Scientist: The site on this thioredoxin-like fold domain-containing protein features a tyrosine that sits, with a proline, between two cysteines.

The target sequence is MDISVIKASLVNDFNGIKIGSDDAPKKIIEFMNLRCPYCKQWFEDSRTVLDQAVADGKVQRIIKLLDKDKISLQRGNVMHEYIRPDSDQALIQIQQAYDTQDIWGDFELEDVANYAENTLHFEQQANRELQQEIRNEAEQANIKFVPTVVIGEHIFDESIDEATLTSYLTE

The starting binder, a 69-residue minibinder, is QPPPFTWAYAAEARRILRELIREAEEARRRRGGEGADEDEEEFIEELEELYEDFDPEDAERLEELLRRR

Folding the sequences together gives this model.
Amino acid sequence: MDISVIKASLVNDFNGIKIGSDDAPKKIIEFMNLRCPYCKQWFEDSRTVLDQAVADGKVQRIIKLLDKDKISLQRGNVMHEYIRPDSDQALIQIQQAYDTQDIWGDFELEDVANYAENTLHFEQQANRELQQEIRNEAEQANIKFVPTVVIGEHIFDESIDEATLTSYLTE
Amino acid sequence: QPPPFTWAYAAEARRILRELIREAEEARRRRGGEGADEDEEEFIEELEELYEDFDPEDAERLEELLRRR
Repeated sequence: MDISVIKASLVNDFNGIKIGSDDAPKKIIEFMNLRCPYCKQWFEDSRTVLDQAVADGKVQRIIKLLDKDKISLQRGNVMHEYIRPDSDQALIQIQQAYDTQDIWGDFELEDVANYAENTLHFEQQANRELQQEIRNEAEQANIKFVPTVVIGEHIFDESIDEATLTSYLTE
Repeated sequence: QPPPFTWAYAAEARRILRELIREAEEARRRRGGEGADEDEEEFIEELEELYEDFDPEDAERLEELLRRR
């Protein structure tokens, strides 16, 4: 895909789920959808490296849960309504959603909501305005796929190797 | 018929799409890029569209594109 059309300068660092210090020298911004299997791959593959970088104060993660129109991904849009905005609970919920993705990922939308509430014991959040802001931001920045990860001027997806990711986090 | 949607299928389809886009971009570059064949540009656009949000419903479309190649 052609990432040269993505306008990293239009990606903000204040909207989303923030993990780590606002004073970190780098921000890694992660556009993700909870039904996307490639976002699950990114979340799991990057977890150890990112957790260490956050703990070391090198980076702040900013996860932007992006609503998508595609019918399959609309199931992720429903699950996004159940993610708490605070960092510790959000990561736990996101991991639980990805761990169970194969279960709820093909449900009808109402059944996704029922699963979130009655099986995962998540509570619906008042976050529709944030979801719309993230959607508008992605459109303005010409972000068309998930995961799209931005750190400085670097833009990549789940296919990044660990050495390259580590380099971006330390430079 | 494509296999049921699974992690293995999704990851494989994404990898294939990345390779096809890379090959098509290289072929376009060898022709000078500008004034490129309209069919080539349409093919690249279709591959990129599938890459954006690939799901099980796109599997038949991907197979059709591969047959036309």

How do they meet?

Colleague: The binder's first helix lies against that proline and tyrosine, target P37 and Y38, and reaches target E158. Its second helix meets target M1 and D157, and the acidic loop that follows faces target K68, K70, K144 and F145. All structures and outcomes here are model predictions, so experiments might show something different.

Scientist: Each trial makes a mutation in the parent, the best binder so far. What is the net effect of R14F?

Colleague: A predicted net loss in binding. In the binder's first helix, R14 rests against target Y38, hydrogen bonds to the backbone of target V146 and forms a salt bridge with target E158. Phenylalanine can make neither polar interaction, which may be why the variant has no reliable placement on the target.

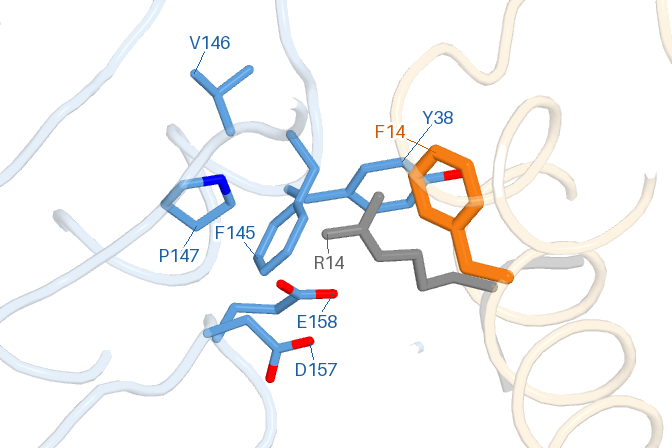
R14F is overlaid on the parent's pose near target Y38, V146 and E158, with the old side chain gray, the new one orange and target residues blue. These views use one predicted model apiece and draw its polar contacts as dashes; the text counts only contacts that most of the models share.

Scientist: Would R14I bind better or worse than the parent?

Colleague: Worse, by prediction, and its position on the target is uncertain. Isoleucine is short, branched and uncharged, so it presumably leaves target E158 without the partner that arginine supplies.

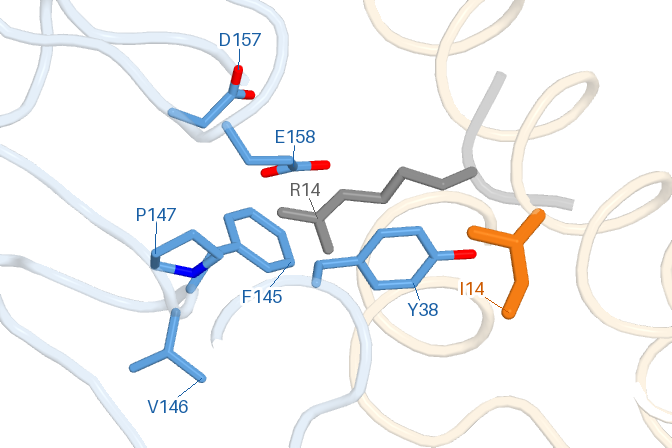
R14I is shown with target Y38, V146 and E158.

Scientist: What happens to binding with E52V?

Colleague: Predicted binding decreases. Binder E52, in the loop after the second helix, lies against target K144 and F145. Valine may be too short to keep that contact, but with no dependable structure for the variant, this is a guess.

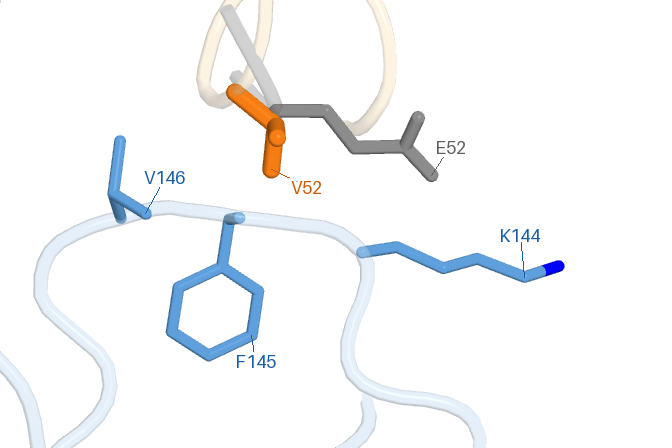
E52V is overlaid on the parent's pose beside target K144, F145 and V146.

Scientist: What is the net effect of E48R?

Colleague: A computed net loss. E48, in the binder's second helix, only grazes target D2. An arginine near an aspartate sounds attractive, yet no convincing binding arrangement emerges. The contacts don't explain this result.

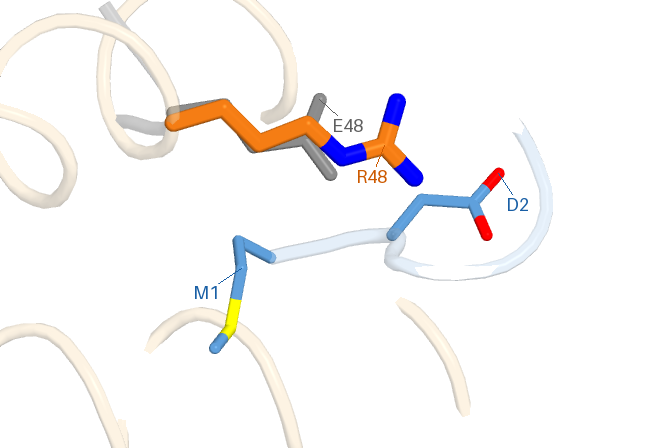
E48R is overlaid near target M1 and D2.

Scientist: Would A10F bind better or worse?

Colleague: Neither; it is predicted to be about the same, so the parent stays. A10, in the binder's first helix, makes a backbone hydrogen bond to target Y38. Phenylalanine keeps it and adds packing against that tyrosine, while binder E52 picks up target K68. The ring appears to fit, but extra contact need not bring an advantage.

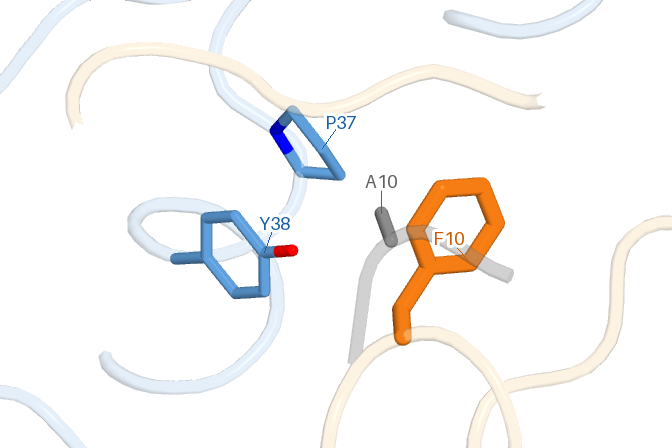
A10F is shown with target P37 and Y38.

Scientist: What happens with I21L?

Colleague: Modelled binding stays put, and the mutation is not kept. I21, farther along the binder's first helix, touches target M1, whereas leucine has no lasting contact with the target. Binder E52 again gains contact with target K68. This suggests that the touch between I21 and the target's first residue matters little.

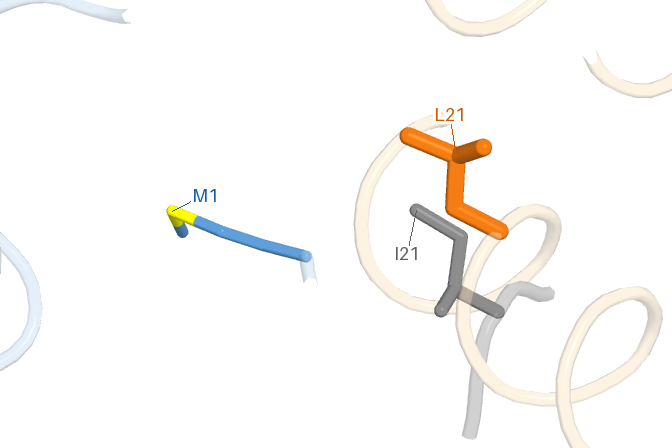
I21L is shown with target M1.

Scientist: And the net effect of R14L?

Colleague: A net loss in predicted binding, with no trustworthy pose. Leucine suits a helix well and could in principle lean on target Y38, as arginine does. It offers nothing to the carboxylate of target E158, however, so hydrophobic packing alone seems insufficient here.

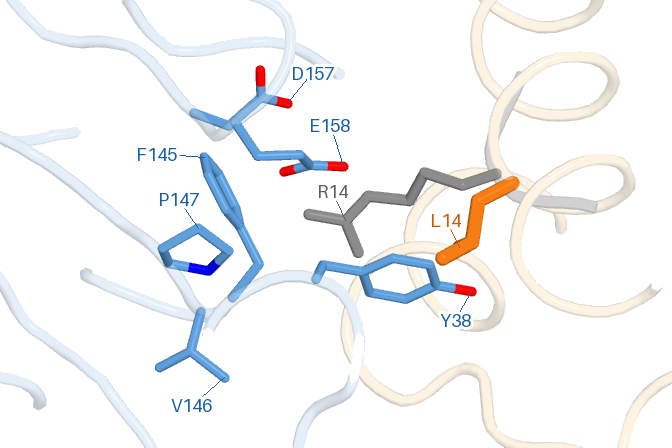
R14L is overlaid on the parent's pose near target Y38, V146 and E158.

Scientist: Is E52P better or worse than the parent?

Colleague: It is expected to bind worse, and its placement is unresolved. Proline replaces the long side chain lying against target K144 and F145 with a compact ring that restricts the backbone. Either the shorter reach or a distorted binder loop could be responsible.

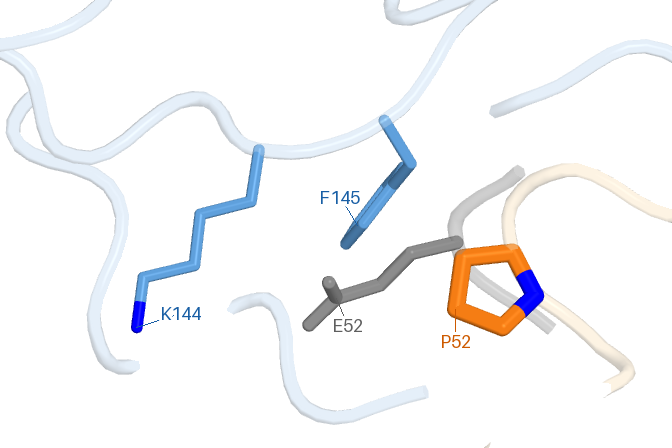
E52P is shown with target K144 and F145.

Scientist: What does R14Q do to binding?

Colleague: Computed binding falls, and again no pose is well supported. Glutamine can donate hydrogen bonds, but it is shorter than arginine and neutral, so it cannot form the salt bridge to target E158. Simply being polar is apparently not enough.

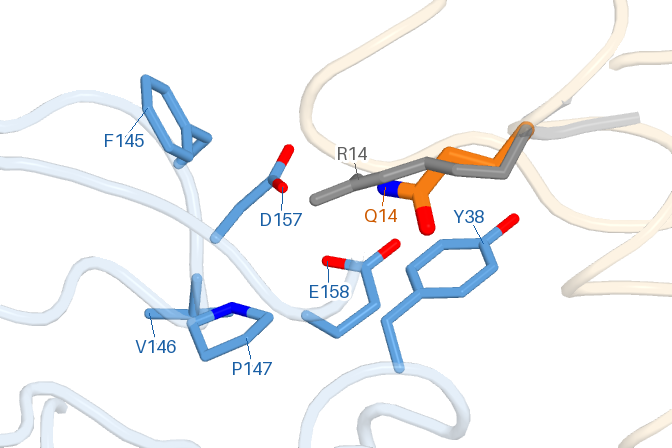
R14Q is overlaid on the parent's pose near target Y38, V146 and E158.

Scientist: What is the net effect of Y51I?

Colleague: The prediction is a net loss. Y51, in the binder's second helix, lies against target M1 and hydrogen bonds to target D157. Isoleucine has neither the broad ring nor the hydroxyl, and the variant cannot be placed with confidence. Both features may count, and this trial cannot separate them.

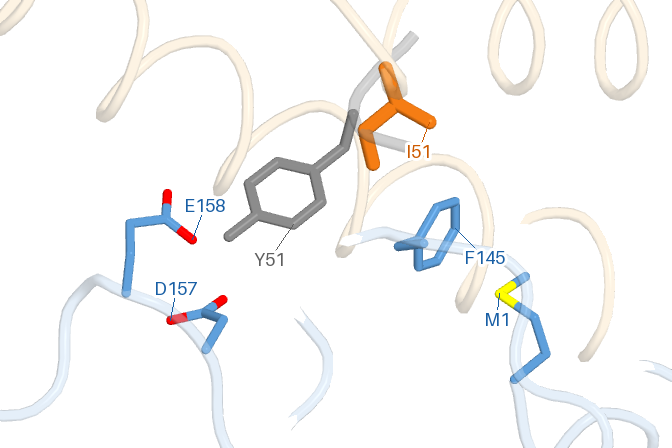
Y51I is shown with target M1, F145, D157 and E158.

Scientist: Would A11I bind better or worse?

Colleague: Better, by prediction, so it becomes the parent. A11, in the binder's first helix, hardly reaches target Y38. Isoleucine packs against both Y38 and target Q41, and binder F54 gains a backbone hydrogen bond to Y38. The larger hydrophobic side chain probably fills space beside the ring that alanine leaves empty.

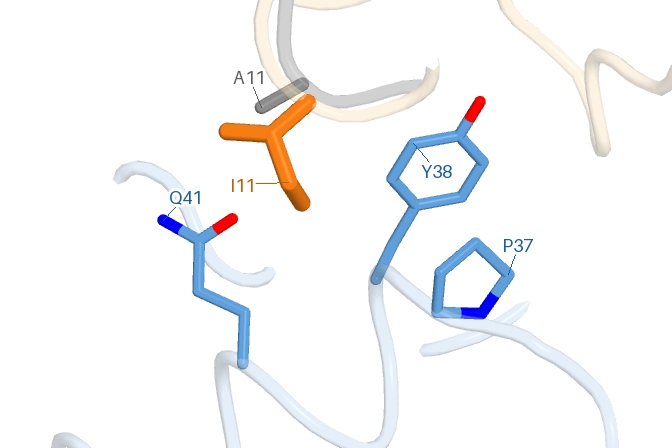
A11I is shown with target P37, Y38 and Q41.

Scientist: With I11 in place, what happens on introducing R14Y?

Colleague: Predicted binding decreases sharply, and no credible pose remains. Arginine combines contact with target Y38 and a salt bridge to target E158. Tyrosine offers a ring and a hydroxyl but no positive charge, the same likely shortcoming as in the earlier replacements here.

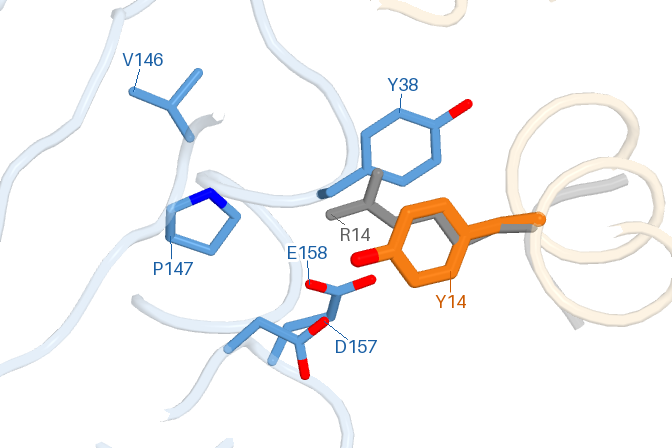
R14Y is overlaid on the parent's pose near target Y38, V146 and E158.

Scientist: What is the net effect of W7D?

Colleague: A large predicted loss. In this parent, W7, near the start of the binder's first helix, lies against target R35 and P37. Aspartate might in principle pair with that arginine, but the variant finds no reliable position. A small charged group is probably a poor substitute for a broad aromatic face against proline.

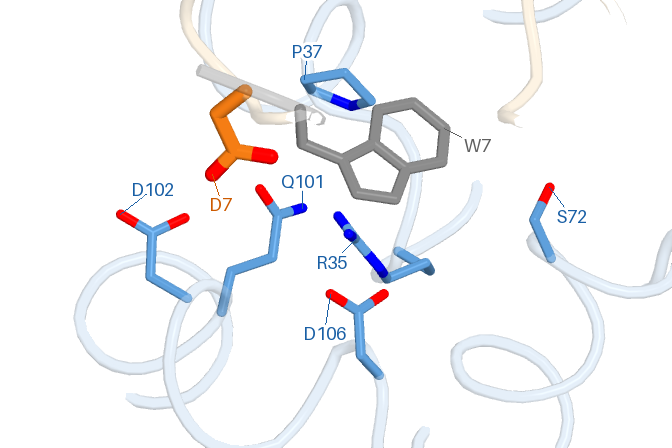
W7D is overlaid on the parent's pose near target R35, P37, S72 and D106.

Scientist: Would E52I bind better or worse?

Colleague: Better in the predictions, and it joins A11I in the parent. Glutamate lies against target K144 and F145, while isoleucine keeps the K144 contact and makes a backbone hydrogen bond to target K70. Binder I11 gains contact with target P37, and binder A10 loses its contacts with P37 and Y38, including the hydrogen bond. The interface seems to settle a little differently.

So the negative charge looks dispensable. Isoleucine may supply reach that valine and proline lack, but those mutations are on the parent without I11, so the comparison is imperfect.

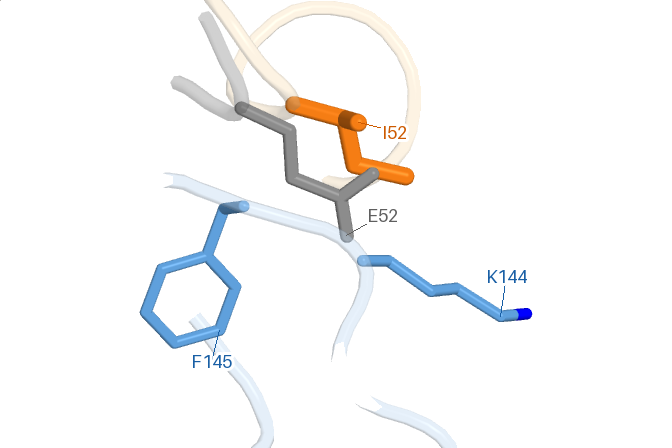
E52I is shown with target K144 and F145.

Scientist: What happens to binding with R14K?

Colleague: Modelled binding increases, and the mutation is carried forward. In this parent, R14 contacts target Y38 and pairs with target E158, but no longer shows the hydrogen bond to target V146. Lysine keeps both remaining interactions, and binder D53 gains contact with target F145. Of the replacements tried here, only lysine retains a positive charge, which points to charge as the requirement. Why it outdoes arginine is less clear, though its slimmer tip may let the nearby binder loop settle.

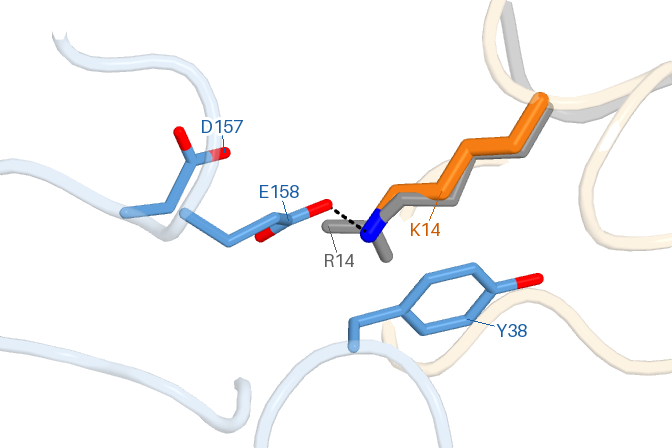
R14K is shown with target Y38, D157 and E158.

Scientist: What is the net effect of Y9Q?

Colleague: No net effect is predicted, so the parent keeps Y9. Neither tyrosine nor glutamine makes a sustained target contact from this position in the binder's first helix, which probably explains why the swap is tolerated.

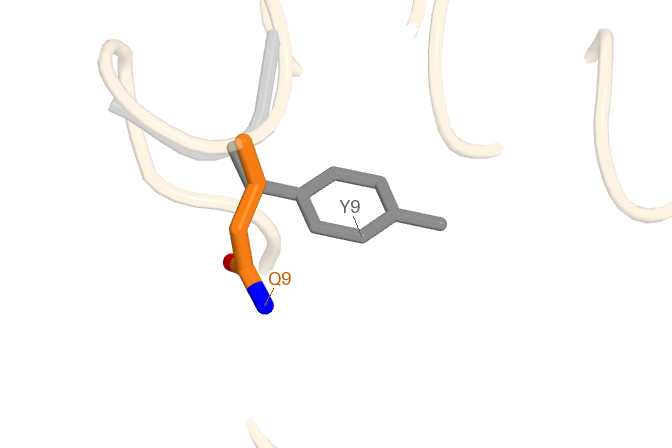
Y9Q is shown with no target residue close enough to draw.

Scientist: Which design is best overall?

Colleague: The one carrying A11I, R14K and E52I. It is predicted to bind far better than the starting design, with a confidently modelled interface.

Its sequence is QPPPFTWAYAIEAKRILRELIREAEEARRRRGGEGADEDEEEFIEELEELYIDFDPEDAERLEELLRRR

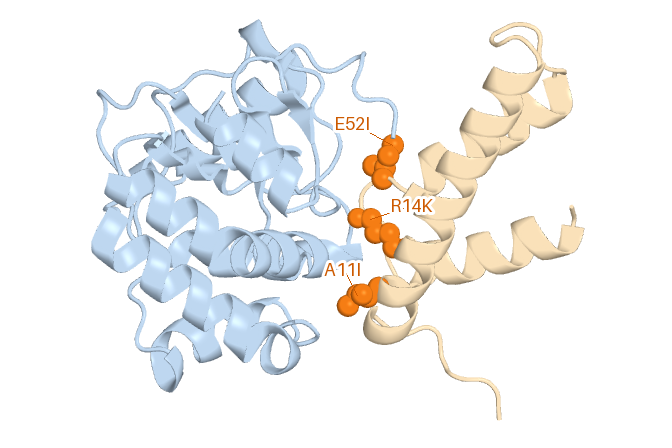
The final complex shows the target in pale blue, the binder in pale orange and the side chains that differ from the start as orange spheres.

Scientist: So what does this target want from a binder?

Colleague: The predictions favor hydrophobic cover over target P37 and Y38, from a large aromatic at binder position 7 and isoleucine at 11. They favor a long, positively charged side chain at 14, with lysine preferred in the setting tested, to reach past Y38 to target E158. Tyrosine at binder 51 suits target M1 and D157, and isoleucine is the best tested choice at 52, where the backbone bonds to target K70.

In the final model, binder R18 also pairs with target E158, and the backbone of binder F54 bonds to target Y38. Binder D53 forms a salt bridge with target K68, and binder D55 and D58 with target K70, though no trial tests these binder positions. The mutations tried at binder 9, 10 and 21 make little predicted difference.

The predictions argue against neutral side chains at binder 14, aspartate at 7, arginine at 48, isoleucine at 51 and, at least on the starting design, valine or proline at 52.